Two Strands Against a Bacterial Enzyme: A Binder Design, Step by Step

The target is a 4'-phosphopantetheinyl transferase family protein from the bacterium Pseudoclavibacter alba, possibly one domain of it. Enzymes of this family attach a phosphopantetheine arm to carrier proteins.

Target sequence: MSLITVCCEAPVGVDVEPSSRRDEVASAAEVALHRNEHPSSPDEMLRLWVRKEALLKAHGTGLATDPRCVHLDTSGHILEGPTGAIVDLTLGPDWCAAIAVLGPTPEMVVSY

The binder is a 63-residue miniprotein with two short strands followed by two helices.

Starting design: MKVYVIPYPKGGGTMSFAYNPDQPPSEEERRRKLEKLRRALELVKDYNPKGAEVLEEKIRRLA

Predicted starting complex, target first:
Amino acid sequence: MSLITVCCEAPVGVDVEPSSRRDEVASAAEVALHRNEHPSSPDEMLRLWVRKEALLKAHGTGLATDPRCVHLDTSGHILEGPTGAIVDLTLGPDWCAAIAVLGPTPEMVVSY
Amino acid sequence: MKVYVIPYPKGGGTMSFAYNPDQPPSEEERRRKLEKLRRALELVKDYNPKGAEVLEEKIRRLA
Repeated sequence: MSLITVCCEAPVGVDVEPSSRRDEVASAAEVALHRNEHPSSPDEMLRLWVRKEALLKAHGTGLATDPRCVHLDTSGHILEGPTGAIVDLTLGPDWCAAIAVLGPTPEMVVSY
Repeated sequence: MKVYVIPYPKGGGTMSFAYNPDQPPSEEERRRKLEKLRRALELVKDYNPKGAEVLEEKIRRLA
């Protein structure tokens, strides 16, 4: 699956991963955790990873942010790190996806 | 603020389009964005007709 995201008002990033990769991603993503992030399952780790990827993509290739410097809470609020707003996407059980915008939380996210 | 999300079944990637209303694009940047939007339309139009309509509208507004 591929995602195209359009925002006419602010920079936007998006990430999507197959849920079937949760165990592979959890092993790889451990080194990208903030010291106060303690995901309790591979599903939580995958969600955290996807949220961070969306945020970093919204900041683009010009942002050299270490993912370990980003601290997200369990709901995806940014406690520490670059500014933005993160929104999870509901695309069914086979996919884990999120968007991030460099601006306020979107009033509307329309999925087609 | 609205964000449009347009899935399609091919490949495994992401593409994002943004426009900052406080910094209108240069002519060169506008041309690059239009080219990218037209590529996205070609990828999407056979799989997601409603998403294609959104892309067509954005192309018209930027052109």

All structures and binding outcomes described here were computed by a prediction model; none was measured in a laboratory.

The starting design sat mostly on its strands. Strand 1, residues 2 to 8, shared backbone hydrogen bonds with two stretches of the target, one running from S2 to V6 and the other from M108 to Y112. Strand 2 bonded along the target's L3 to E9. Among the side chains, the binder's V3 and V5 rested on greasy target residues such as I99 and L89, while F17 covered the target's I4 and V6. Helix 2 added lighter contacts around the target's Y112, V6 and C8. Each step below was compared with the template, meaning the best design at that point.

The first step combined M1P+A18Y, at the binder's first residue and in strand 2. The pair was expected to help greatly, and it became the template. M1 had touched target residues from E9 to P106; P1 kept E9, P104 and P106 but lost A10, V101 and G103. A18 had met only the target's P11, whereas Y18 also reached C8, E9 and A10. The larger aromatic side chain probably contributed, though the two replacements were not separated.

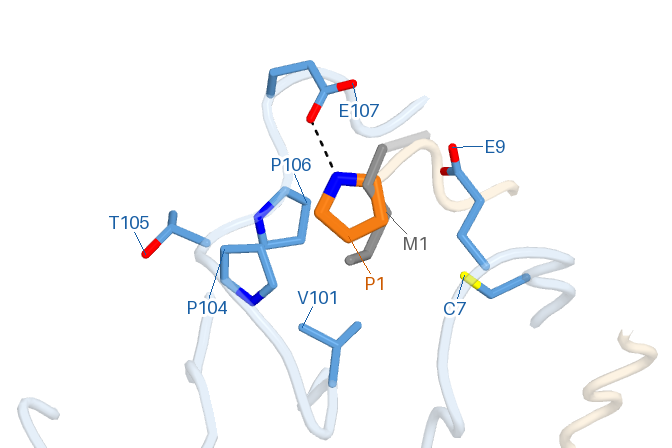
Close-up of M1P, with the old side chain in gray, the new one in orange and target residues including E9, P104, P106 and E107 in blue. Each close-up shows one of several predicted models, with close polar atoms joined by dashes; the discussion ignores those that don't recur across predictions.

Next came Y4S+P9K+P21D, one replacement in strand 1 and two in loops. Computed binding went down sharply, so the template stayed. Y4 had rested on the target's V6 and Y112, while P9 and P21 made only slight contact with M1 and C8. The model gave the variant no dependable placement, so there were no new contacts to compare. Serine is much smaller than tyrosine and has no ring, which may have cost contact at position 4, but the three changes came together.

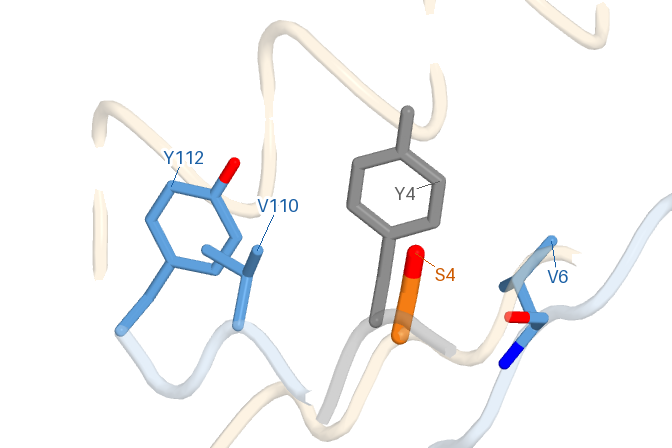
Close-up of Y4S, the variant laid onto the earlier design's pose, with target residues V6, V110 and Y112 in blue.

The following step made one replacement, G51A, in helix 2. It ranked far lower than the template and was dropped. G51 had only grazed the target's Y112, and the variant could not be placed reliably. The loss belongs to this replacement alone, but such a slight contact does not explain its size.

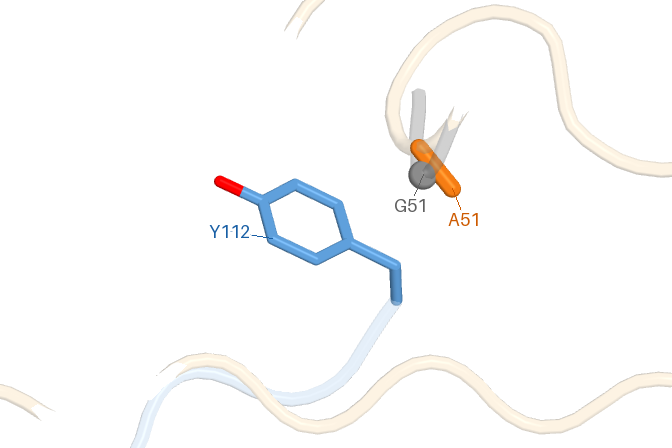
Close-up of G51A, with the old side chain in gray, the new one in orange and the target's Y112 in blue.

V5A+N48Y then changed the middle of strand 1 and a loop just before helix 2. The design came out far behind in the prediction, and the template was kept. V5 had lain against the target's L89 and S111, and the side chain of N48 had hydrogen-bonded to the backbone of Y112. No trustworthy pose emerged for the variant. Alanine offers less greasy surface than valine, a possible part of the loss, but N48Y cannot be ruled out as the cause.

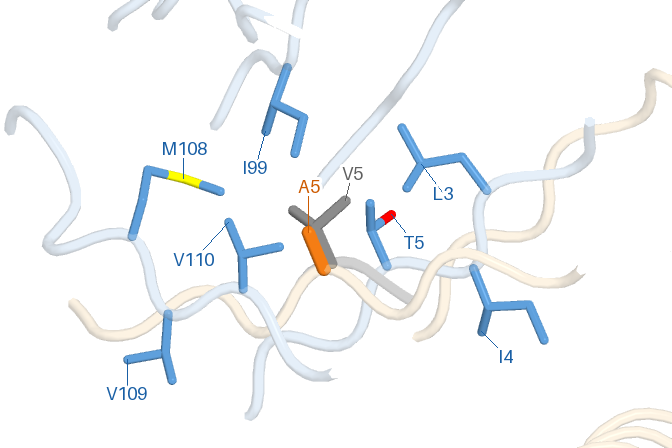
Close-up of V5A, with the old side chain in gray, the new one in orange and target residues including I99, M108, V109 and V110 in blue.

P25M was a single replacement in a loop away from the interface. It was expected to enhance affinity, by a plain margin, and was carried forward. Neither P25 nor M25 held any steady contact with the target, so the contacts leave this gain unexplained.

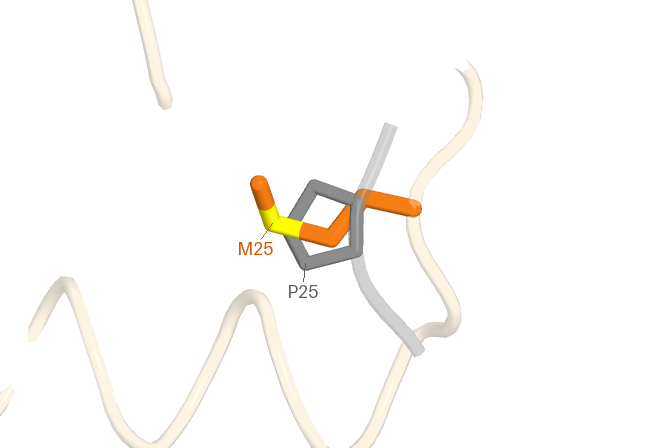
Close-up of P25M, with the old side chain in gray and the new one in orange; no target residue is close enough to be drawn.

T14A, in strand 2, was tried alone. It ranked level with the template, which was left unchanged. T14's side chain had hydrogen-bonded to the target's K57 and to the backbone of V14. A14 lost both bonds but still rested on V14 and D15. Alanine cannot form such bonds through its side chain, so they seem to have mattered little here, although the backbone pairing of the binder's V3 also shifted.

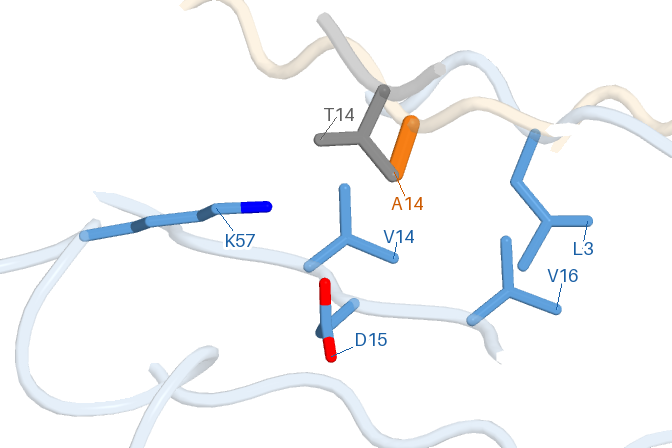
Close-up of T14A, with the old side chain in gray, the new one in orange and target residues including V14, D15 and K57 in blue.

K2R+P7V+K58L touched both ends of strand 1 and helix 2. Computed binding went up plainly, and all three replacements entered the template. R2 kept its backbone bond to the target's E9 and gained a salt bridge with E107. P7 had touched only Y112; V7 also met M1 and L3, and its backbone bonded to S111. L58 had weaker contact with V6 and C8 than K58 had. The opposite charges of R2 and E107 are a plausible source of gain, but no single replacement can be credited.

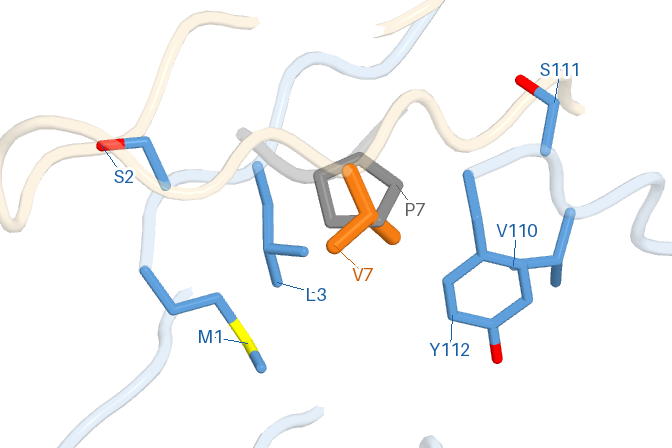
Close-up of P7V, with the old side chain in gray, the new one in orange and target residues including M1, L3, S111 and Y112 in blue.

Y8W+F17L+Y18F swapped three large strand residues for other greasy or aromatic ones. The combination was expected to hurt badly, and the template stood. W8 and F18 kept the target contacts of the tyrosines they replaced. L17 still met V6 but no longer I4. Leucine is smaller than phenylalanine and not aromatic, which may account for part of the drop.

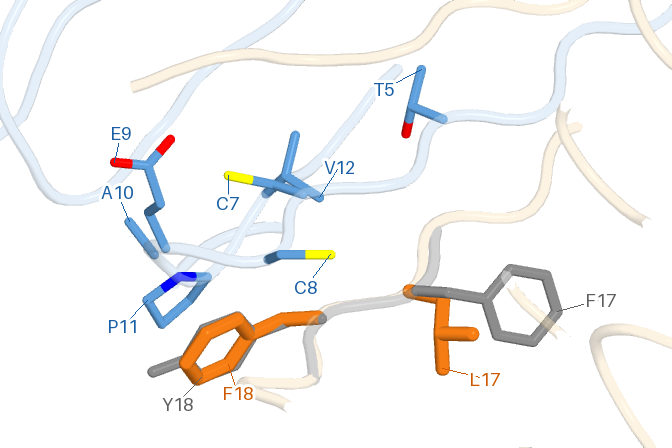
Close-up of Y18F and F17L, with the old side chains in gray, the new ones in orange and target residues including T5, C7, C8 and P11 in blue.

F17L was then tested by itself. It came out behind in the prediction, plainly but less severely than the triple change, and was not kept. Once more the side chain lost the target's I4 and held on to V6. This isolates a cost for F17L; whatever further harm the triple suffered cannot be divided between Y8W and Y18F.

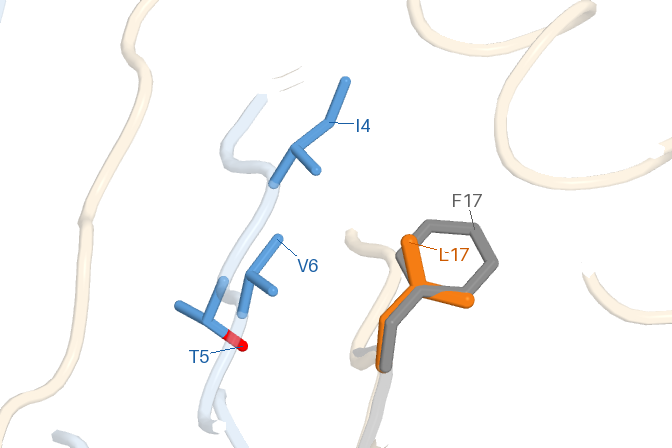
Close-up of F17L, with the old side chain in gray, the new one in orange and the target's I4, T5 and V6 in blue.

V7Y+Y18D+L58I spread its changes over both strands and helix 2. It was expected to reduce affinity greatly, so the template did not change. Y7 gained contact with the target's L91 and V110, and I58 settled more firmly on V6 and C8. D18, however, lost C8, E9 and A10, keeping P11 and adding a side-chain bond to the backbone of V12. A negative charge near the target's E9 may have been unwelcome, but the three effects remain tangled.

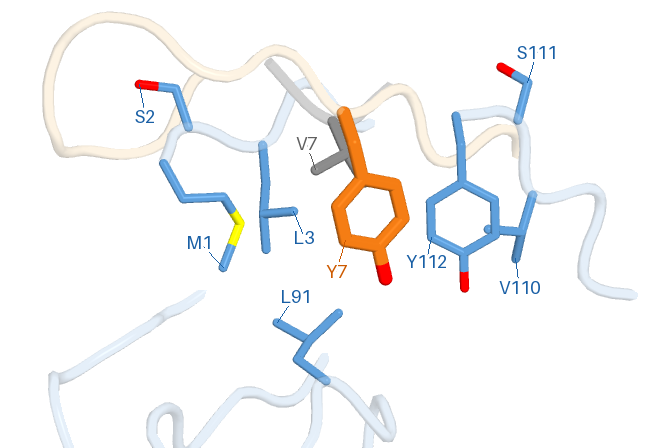
Close-up of V7Y, with the old side chain in gray, the new one in orange and target residues including M1, L3, L91 and Y112 in blue.

V7W+R61K paired another aromatic at position 7 with a like-charged swap in helix 2. It ranked lower than the template and was set aside. W7 still met the target's M1 and L3 but lost its side-chain contact with Y112, and its backbone partner changed from S111 to Y112. R2 also lost its salt bridge with E107. Tryptophan may simply be too bulky here; K61, like R61, made only faint contact with C8.

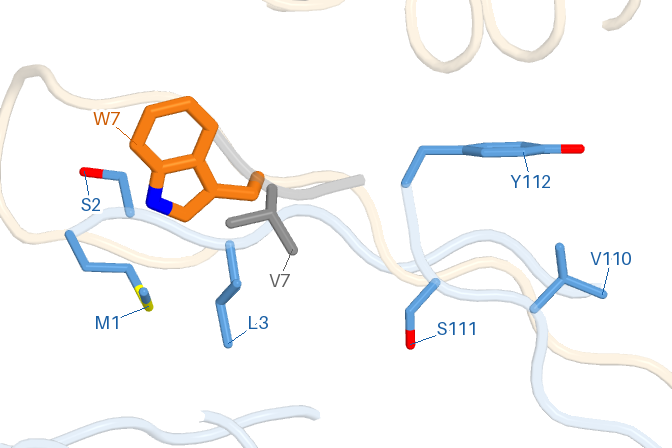
Close-up of V7W, with the old side chain in gray, the new one in orange and target residues including M1, L3, S111 and Y112 in blue.

P1R+V3I+Y8L altered three positions along the first strand and its start. Computed binding fell a long way, and the template survived. R1 formed a salt bridge with the target's E9 but lost P104 and P106. I3 kept most of V3's greasy surroundings, while L8 lost I4. Leucine has no aromatic ring, which may have weakened that contact, though the blame cannot be assigned. The new salt bridge did not rescue the design.

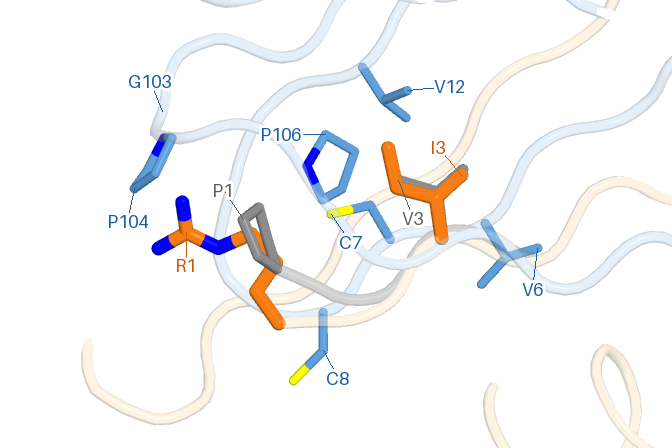
Close-up of V3I and P1R, with the old side chains in gray, the new ones in orange and target residues including C7, V12, P104 and P106 in blue.

P1I+Y4F+F17K mixed two greasy replacements with a charged one. The result was predicted to bind far more weakly, and nothing was carried forward. I1 kept P1's contacts and added the target's G103, while F4 kept those of Y4. K17 lost both I4 and V6 from its side-chain contacts, holding only its backbone bonds to T5 and C7. A charged lysine is a poor match for that greasy pair, the likeliest weakness in the set.

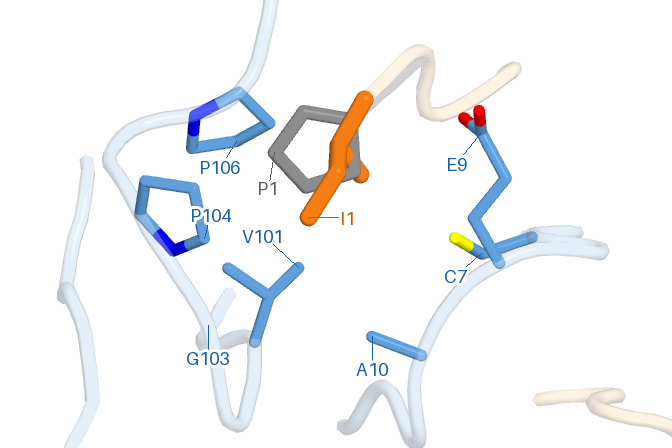
Close-up of P1I, with the old side chain in gray, the new one in orange and target residues including E9, G103, P104 and P106 in blue.

P1N tested the first residue alone. It was expected to hurt, by a plain margin, and the template remained. N1 kept every listed contact of P1: the target's E9, P104 and P106, plus the backbone bond to E107. The only recorded loss was between the binder's V5 and the target's I99, too little to explain the outcome with confidence.

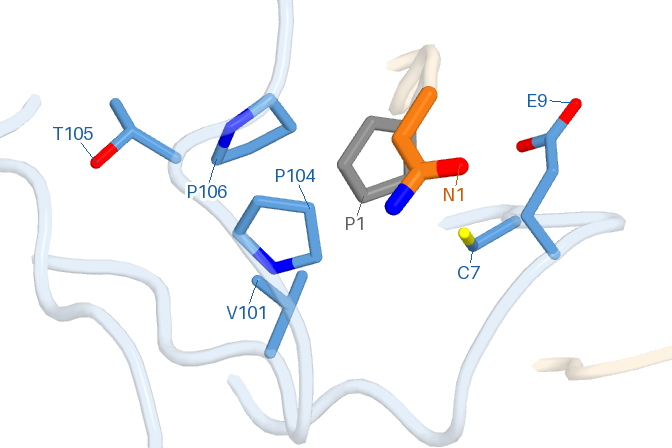
Close-up of P1N, with the old side chain in gray, the new one in orange and target residues including E9, P104, P106 and E107 in blue.

V3W+T14Y placed a large aromatic in each strand. It finished far behind the template in the prediction and was discarded. V3 had nestled among the target's T5, C7, V12, I99 and P106, and T14 had touched V14 and D15. The variant had no reliable pose. Tryptophan is far larger than valine and may not fit among those neighbors, but T14Y was changed at the same time.

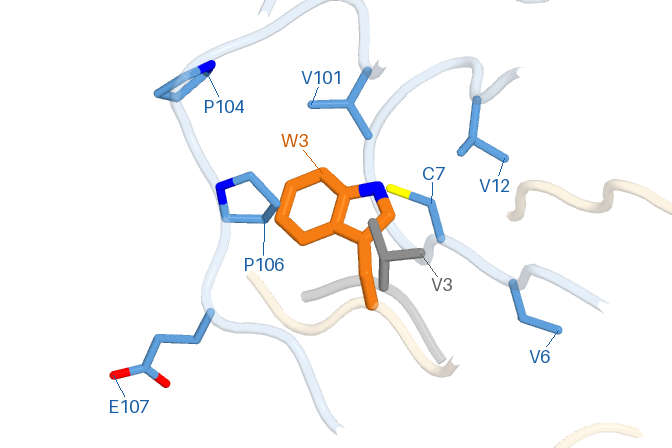
Close-up of V3W, with the old side chain in gray, the new one in orange and target residues including C7, V12, V101 and P106 in blue.

P9S+V44I+N48D changed two loops and helix 1. The trio ranked far lower, leaving the template as it was. N48 had bonded to both the side chain and backbone of the target's S111 and rested against Y112; D48 kept only the side-chain bond. I44, like V44, came only faintly near I4, and S9 lost P9's slight touch on M1. Aspartate's negative charge may suit this spot less well than neutral asparagine, but the test was not isolated.

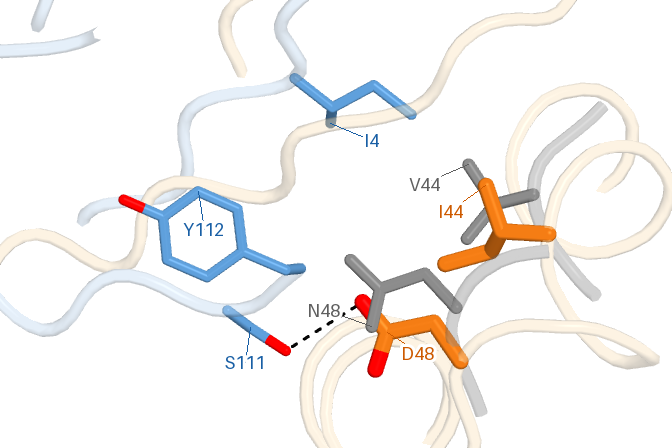
Close-up of N48D and V44I, with the old side chains in gray, the new ones in orange and the target's I4, S111 and Y112 in blue.

V5P+Y8K made two replacements in strand 1. Together they were expected to reduce affinity severely, and the template was retained. V5 had met the target's L89, I99 and V110 while its backbone bonded to V109 and S111; Y8 had covered S2 and I4. The variant's placement was not dependable. Lysine is charged and lacks tyrosine's ring, which may have harmed the contact with I4, but V5P may matter as much.

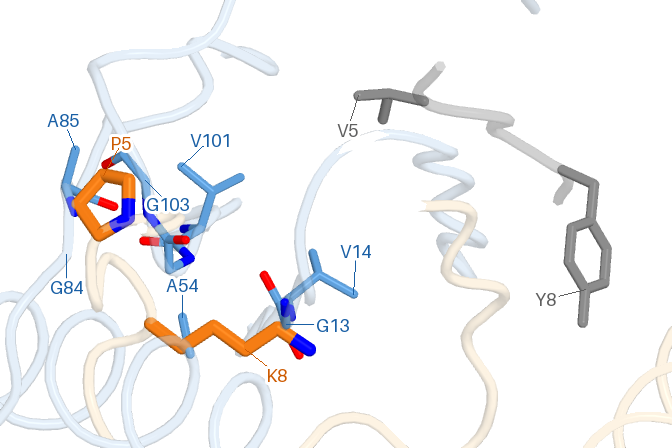
Close-up of V5P and Y8K, the variant laid onto the earlier design's pose, with target residues including V14, V101, L102 and G103 in blue.

I6L+S16A made one small change in each strand. The pair came out plainly behind, and the template held. L6 kept I6's contacts with the target's I4. A16 still touched V12 but lost the hydrogen bond that S16 had made to T5. Alanine's side chain cannot replace that bond, a plausible reason for the drop, though I6L was not tested separately.

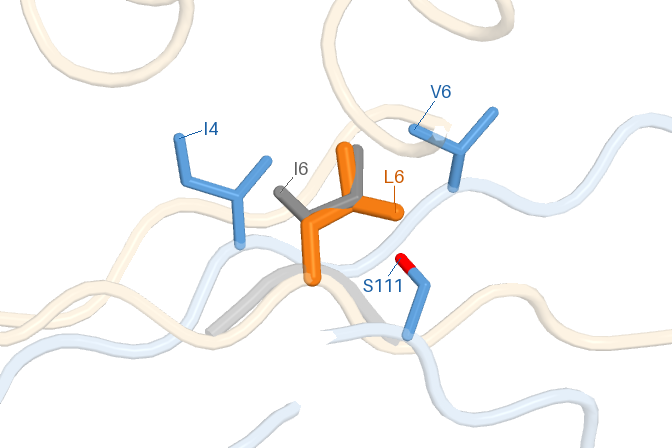
Close-up of I6L, with the old side chain in gray, the new one in orange and the target's I4, V6 and S111 in blue.

The best design therefore carried M1P, K2R, P7V, A18Y, P25M and K58L, and was predicted to bind far better than the start.

Final design: PRVYVIVYPKGGGTMSFYYNPDQPMSEEERRRKLEKLRRALELVKDYNPKGAEVLEELIRRLA

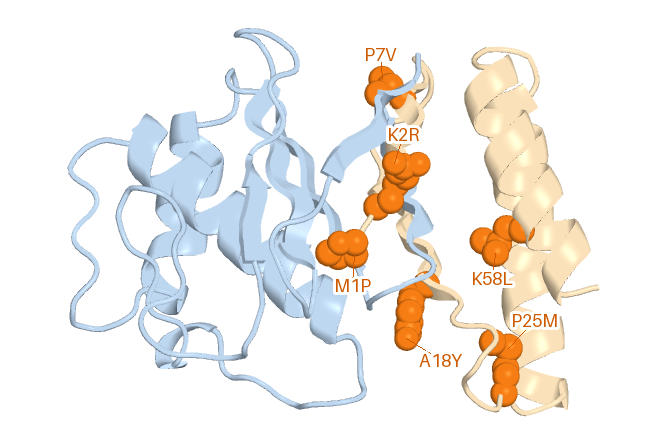
The whole final complex, with the target in pale blue, the binder in pale orange and the side chains that differ from the start as orange spheres.

What the predictions favor for this target is a pair of strands bonded along its backbone, with side chains matched to each neighborhood. In strand 1, V3, V5 and V7 suit greasy surroundings with modest bulk. Tryptophan at 3 or 7, tyrosine at 7, and alanine or proline at 5 all appeared in losing designs, though always alongside other changes. R2 is worth keeping for its salt bridge with the target's E107. Y8 belongs over S2 and I4; tryptophan, leucine and lysine there each came in a losing set.

In strand 2, F17 is the clearest lesson: the target's I4 and V6 want a large aromatic, since leucine alone cost binding and lysine sat in a far weaker design. Y18 offers broad contact from C8 to P11, and a negative charge there is best avoided. T14 is more forgiving, as alanine ranked level. S16 and N48 seem useful for their hydrogen bonds, but neither was tested alone.

Two positions call for caution beyond their contacts. P1 should stay, since asparagine alone ranked lower, and G51 should stay glycine, since alanine alone ranked far lower. M25 helped without touching the target, a reminder that contacts do not account for every predicted gain.